Side chains at the interface of a minibinder and a UPF0223 protein

The target was the UPF0223 protein OEV98_01570 from Bacillales, with this sequence: MEYSYPISFDWSTDEIINVVQFFEAIEKVYGNGITKKELMEKYRLFKQVVPSIGEEKSIFREFEQVSGYASYKAVKMMKETDDDQAKIKLS

The starting design was a helical minibinder of 67 residues: SREARRRRYERLREFLEGVLRRGHYPAVEQIAALMSEEDLELFRRAVEESGDERAIEAFRRGRRARQ

Computed backbone of the complex, before any changes:
């Protein structure tokens, strides 16, 4: 799968890594799954870089356009899941 | 410090492993184009040590784009 991640040139190296690792976690949700604990940690780090809800929606749209993966659905399922060890999986 | 630099290298290596597992070579180019000069050398080392020729070429493209 050869698509680009939605990366801003305004971000530091650490911020870029945090955002890319969040989208890698989303890819796992649409693959073999990932635990809520892992997804929540990646989302927390992502939100440190993209705290604005508006910017988050824009970046999620950009990623869905290139990947086909709906990050919004993955995050919603994660938030609706109570068990930290439960696997979050879509498709 | 030496410990901080080691943790930095480990983070970059772990990041690269994830990218390569998914075959996302454009991410190697994008990161190489945007990261700090200090991190660029650590990342170059991780990329070359991977032995992945596509990753090495993507890194070189990203490095060239910095000009």
């Amino acid at each position: 799968m050869e698509y680009s991640y939605p990366i801003s040139f305004d971000w530091s190296t650490d911020e870029i890594i945090n955002v890319v690792q969040f989208f890698e976690a989303i890819e796992k949700v649409y693959g073999n799954g990932i635990t809520k604990k892992e997804l929540m940690e990646k989302y927390r780090l992502f939100k440190q870089v993209v705290p604005s809800i508006g910017e988050e929606k824009s970046i999620f749209r950009e990623f869905e356009q290139v990947s086909g993966y709906a990050s919004y659905k993955a995050v919603k399922m994660m938030k609706e899941t109570d068990d930290d060890q439960a696997k979050i999986k879509l498709s | 410090s030496r410990e901080a630099r080691r943790r930095r290298y480990e983070r970059l290596r772990e990041f690269l492993e994830g990218v390569l597992r998914r075959g996302h070579y454009p991410a190697v180019e994008q990161i190489a184009a945007l990261m700090s000069e200090e991190d660029l050398e650590l990342f170059r080392r991780a990329v070359e040590e991977s032995g992945d020729e596509r990753a090495i070429e993507a890194f070189r493209r990203g490095r060239r784009a910095r000009q």

The site on the target ran from an N-terminal loop, bearing Y3, Y5, I7 and F9, into a helix where nonpolar I16, I17 and V20 lay among T13 and the acidic D14, E24 and E27. All structures and binding changes here were computational predictions, not observations. Each round tested a mutation in the working design, the best one so far, and only improvements were carried forward.

Round 1 tried G18R in the binder's first helix, where glycine grazed target E24. Binding was predicted to be weaker than the starting design's. The arginine formed a salt bridge with E24, but binder H24 lost its hydrogen bond to target E27, so the new pair may not have repaid the disturbance nearby.

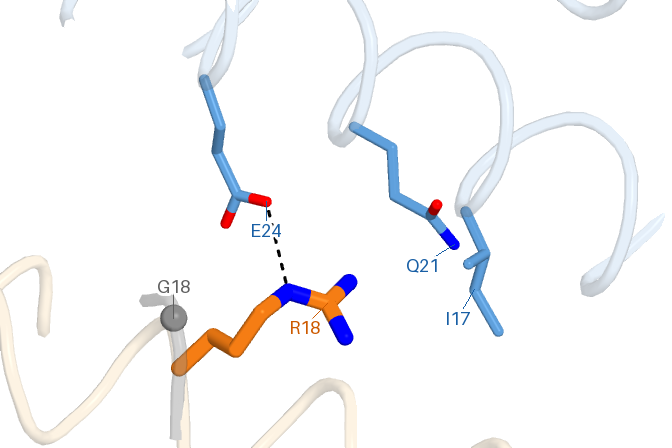
G18R near target I17, Q21 and E24, with the old side chain gray, the new one orange and target residues blue. Only one of the repeated predictions is pictured each time, with dashes for its possible hydrogen bonds; some don't hold up in repeat predictions, and the text doesn't count them.

Round 2 made S36P at a loop serine with a backbone hydrogen bond to target T13. The modelled complex formed far more readily, and the mutation was kept. Proline rested against target S12 and T13, and binder L12 also met T13. Its rigid ring probably steadied the loop while supplying nonpolar surface.

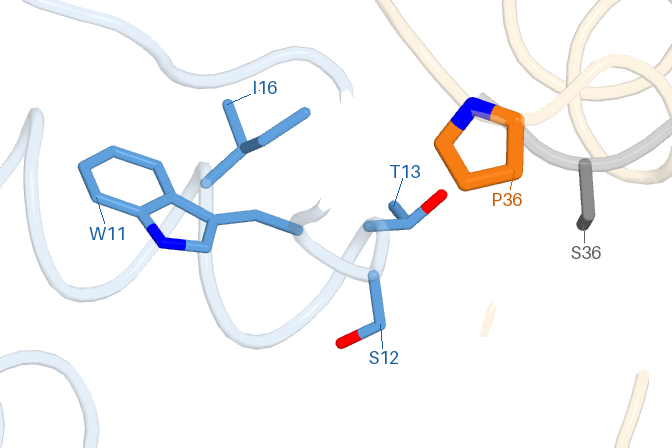
S36P beside target W11, S12, T13 and I16.

Round 3 evaluated R22H in the first helix, where arginine paired with target E24 and E27 and hydrogen-bonded to Y5. The predicted effect was unfavorable. Histidine held no lasting contact, presumably because a shorter, mostly neutral side chain could not engage those carboxylates.

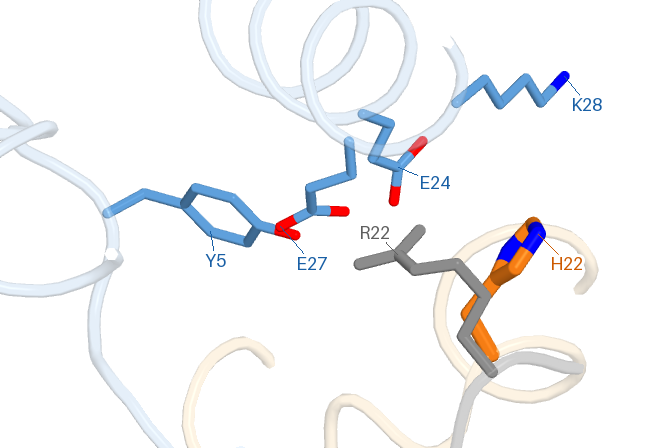
R22H with target Y5, E24, E27 and K28.

In round 4, M35A replaced a loop methionine that only brushed target T13 and I16. Expected binding was far weaker than the working design's. Alanine brushed the same residues, leaving the size of the loss unexplained. Methionine may have supported the binder's own packing.

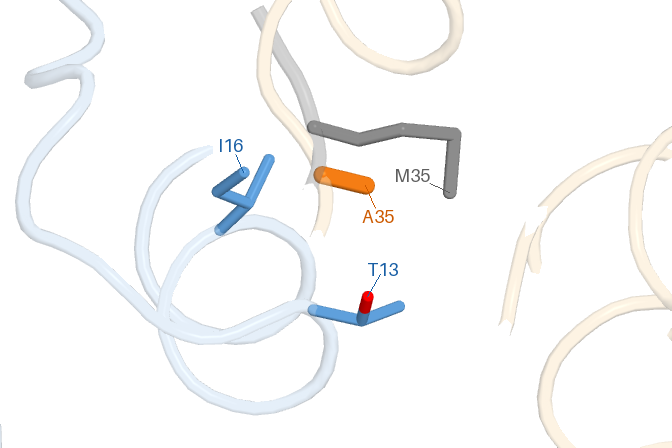
M35A near target T13 and I16.

Round 5 introduced G18L at a glycine that now had no persistent target contact. The complex was predicted to form less readily. Leucine scarcely reached target E24, and binder F15 came away from target Q21, suggesting that bulk here disturbed a neighbor for little return.

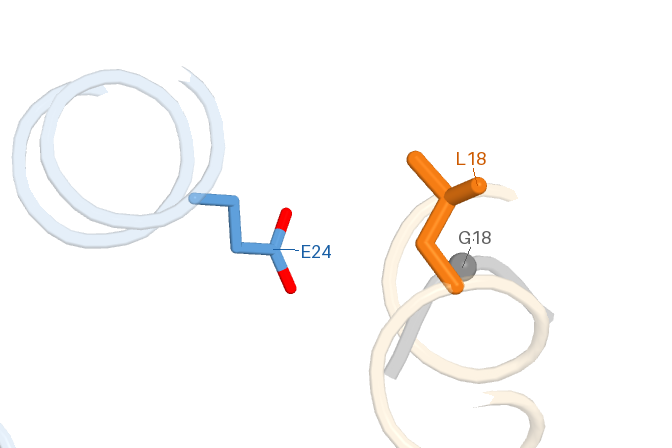
G18L beside target E24.

Round 6 tested F15H in the first helix, where phenylalanine lay against target I17, V20 and Q21. The computed verdict was unfavorable. Histidine still touched I17 and hydrogen-bonded to target D14, but the binder shifted, and its R8 and R11 lost their salt bridges to D14. The nonpolar ring had likely helped hold the helices in register.

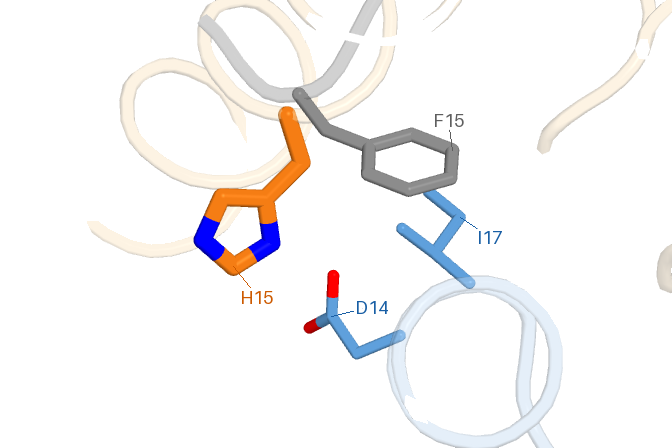
F15H with target D14 and I17, the old binder overlaid on the new pose.

Round 7 made A27S in the second helix, where alanine sat against target Y5. This variant was expected to bind more weakly than the working design. Serine kept the same contact, so the cause was unclear, though partly burying a hydroxyl without a partner may have been costly.

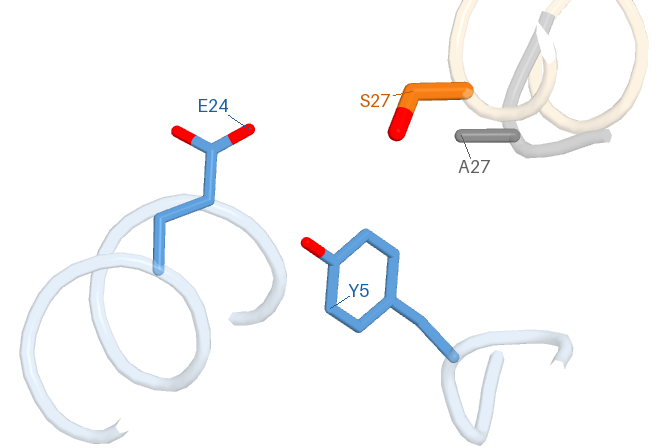
A27S near target Y5 and E24.

In round 8, V19L replaced a first-helix valine that lightly touched target E24. The modelled complex formed more readily, and leucine joined the working design. It made glancing contacts with target Y5, V20 and E24, so its longer nonpolar reach plausibly filled the space between them better.

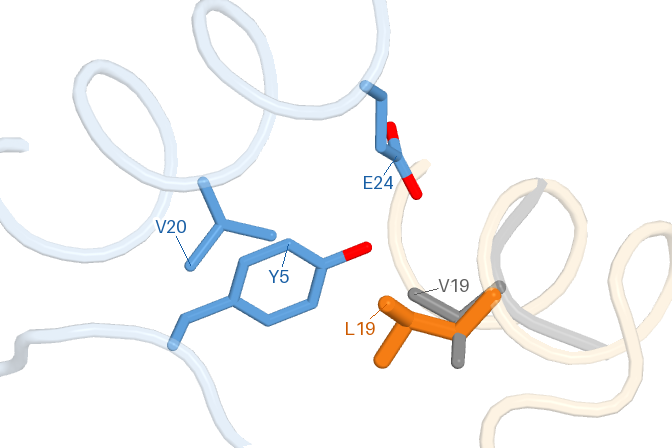
V19L among target Y5, V20 and E24.

Round 9 evaluated G18N, with the glycine again grazing target E24. The prediction was neutral, and glycine stayed. Asparagine also only grazed E24, and was perhaps tolerated for being smaller than arginine or leucine. Binder F15 lost target Q21 here too, so that loss alone could not explain the G18L result.

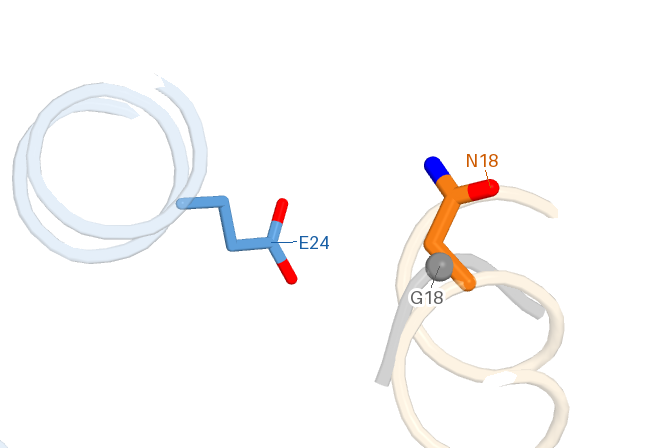
G18N beside target E24.

Round 10 tried Y25R at a second-helix tyrosine with no stable target contact. Predicted binding was on par with the working design's. Arginine found no partner either, suggesting that positive charge offered little unless it met an acidic group.

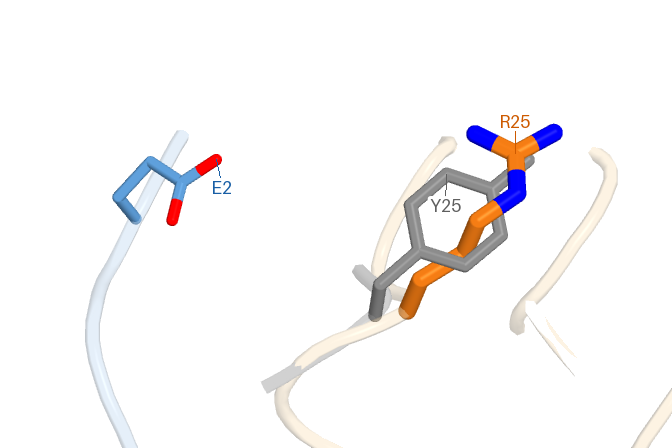
Y25R with target E2.

Round 11 introduced A27W at the alanine resting on target Y5. The complex was computed to form far less readily. Tryptophan spread over target S4, Y5, I7 and V20, while binder Q30 lost contact with S4. The large ring probably crowded a close fit. Together with A27S, this pointed to a position suited to something both small and nonpolar.

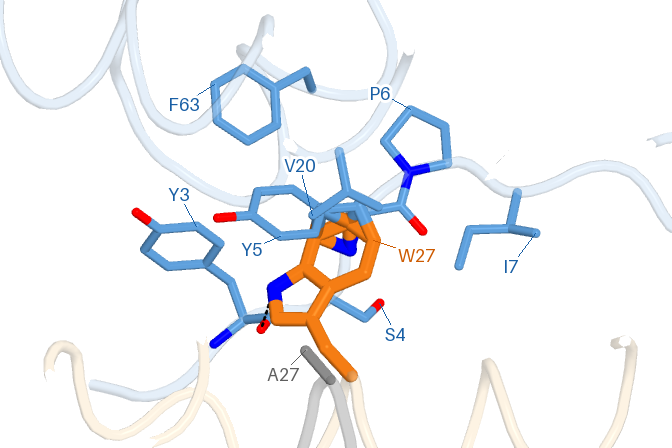
A27W among target residues including S4, Y5, I7 and V20.

Round 12 tested L19K at the leucine that skimmed target Y5, V20 and E24. The predicted effect was strongly unfavorable. Lysine gained a hydrogen bond to Y5 and a salt bridge to E24, but these likely failed to repay the cost of stripping water from a charge in a partly nonpolar space.

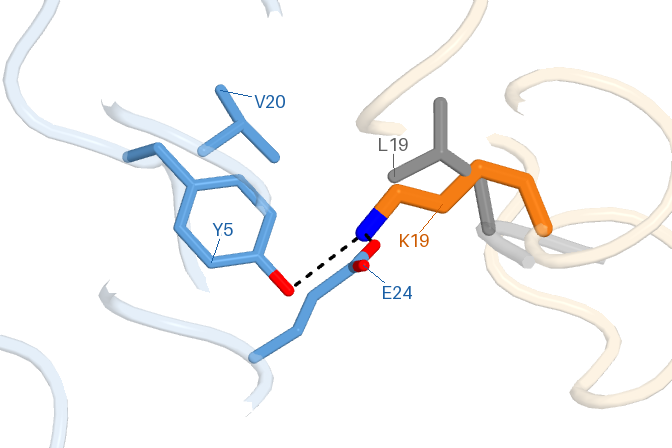
L19K among target Y5, V20 and E24.

In round 13, M35Q replaced the methionine lying loosely by target T13 and I16. Binding was expected to be far weaker than the working design's. Glutamine hydrogen-bonded to T13, while binder L12 lost its contact there. Since neither a small residue nor a polar one of similar length could substitute, nonpolar bulk seemed to matter.

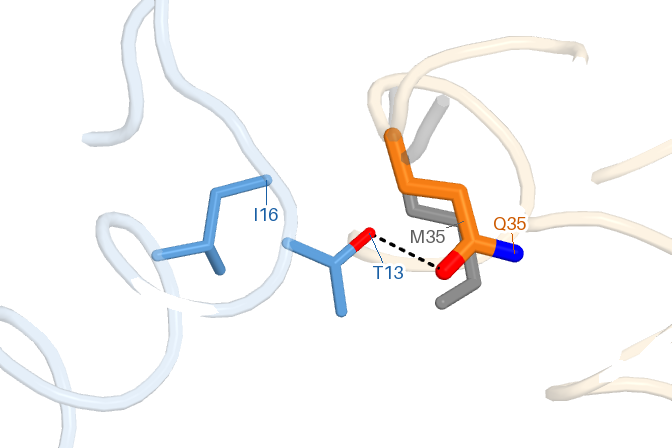
M35Q near target T13 and I16.

Round 14 made H24R at a loop histidine that touched and hydrogen-bonded to target Y5. The modelled complex formed more readily, and the mutation was carried forward. Arginine lay against target Y3 and Y5, hydrogen-bonded to both and formed a salt bridge with E27. Binder P26, A27 and Q30 also gained contacts along the target's N-terminal loop. A long side chain with a flat, charged tip apparently suited this meeting of aromatic and acidic groups.

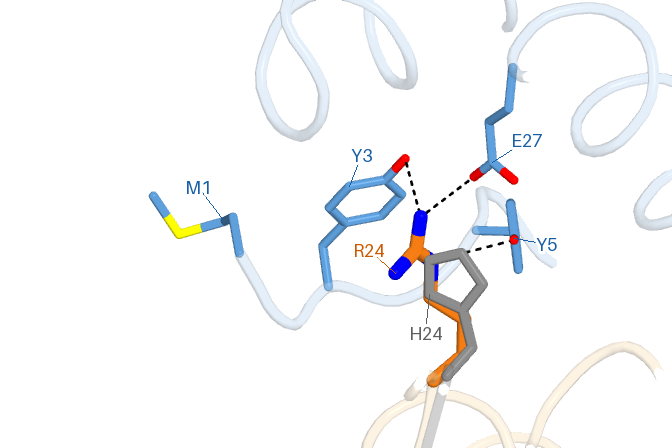
H24R with target M1, Y3, Y5 and E27.

Round 15 evaluated L12Y in the first helix, where leucine just reached target T13 and I17. The computed effect was neutral, so leucine remained. Tyrosine pressed more closely on both, but binder L34 lost contact with target F9, and the changes may have cancelled.

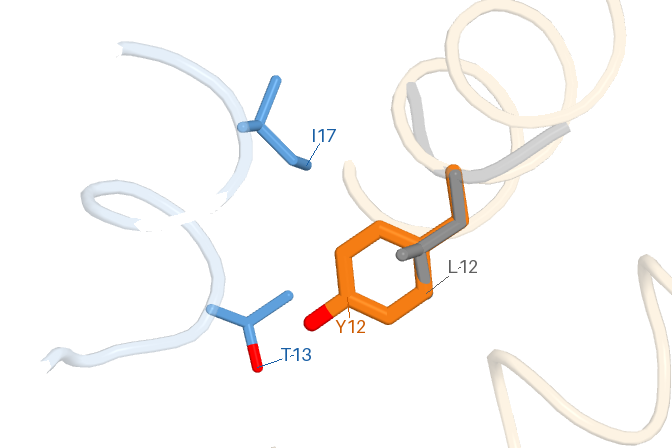
L12Y beside target T13 and I17.

Round 16 tried R54K in the fourth helix, where arginine formed a salt bridge with target E2. Expected binding was about level with the working design's, and arginine stayed. Lysine made no lasting contact, implying that this peripheral bridge contributed little.

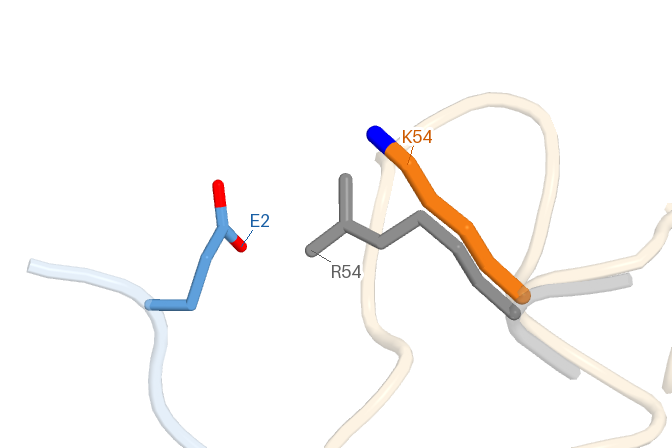
R54K near target E2.

In round 17, R8K replaced a first-helix arginine paired with target D14. The complex was predicted to form about as readily, and the mutation was not kept. Lysine lost the bridge, perhaps at little cost because binder R11 also paired with D14.

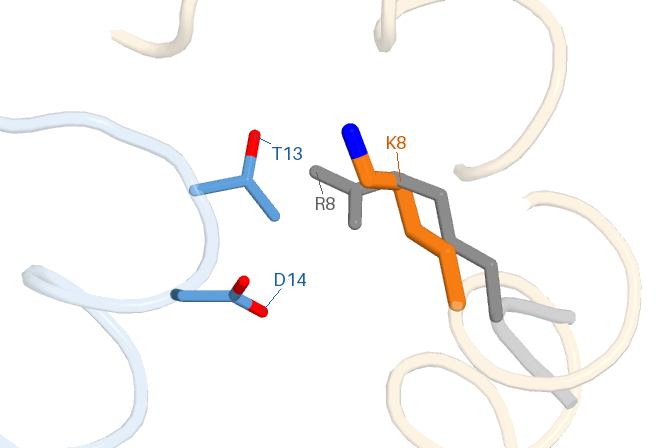
R8K with target T13 and D14.

The best design overall carried S36P/V19L/H24R and was predicted to bind far better than the start, with a confidently modelled interface. Its sequence was: SREARRRRYERLREFLEGLLRRGRYPAVEQIAALMPEEDLELFRRAVEESGDERAIEAFRRGRRARQ

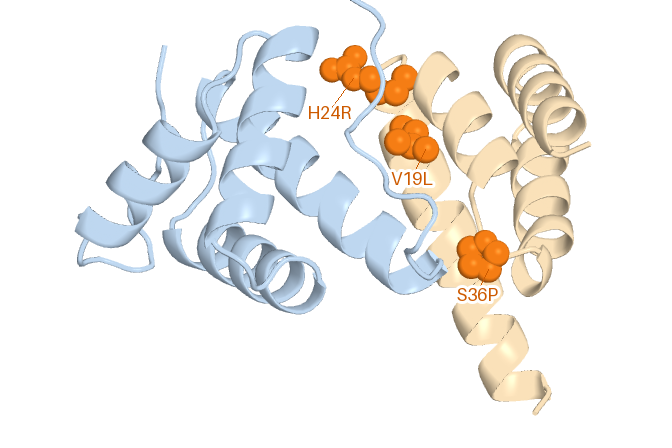
The final complex, with the target pale blue, the binder pale orange and side chains differing from the start as orange spheres.

The predictions favored a binder with closely fitted nonpolar side chains: phenylalanine at 15 against target I17 and V20, leucine at 19, and alanine at 27 against target Y5. Near target T13 they favored methionine at binder position 35 and proline at 36, the latter giving the largest predicted gain. Arginines at binder positions 22 and 24 suited target E27 and the nearby tyrosines, whereas binder positions 8, 12, 25 and 54 tolerated the substitutions tried. The changes to avoid in the binder were polar replacements at 15, 19, 27 and 35, large side chains at 18 and 27, and shortening at 22 or 35. A new hydrogen bond or salt bridge was no guarantee of stronger predicted binding, especially where it came at the expense of a nonpolar side chain.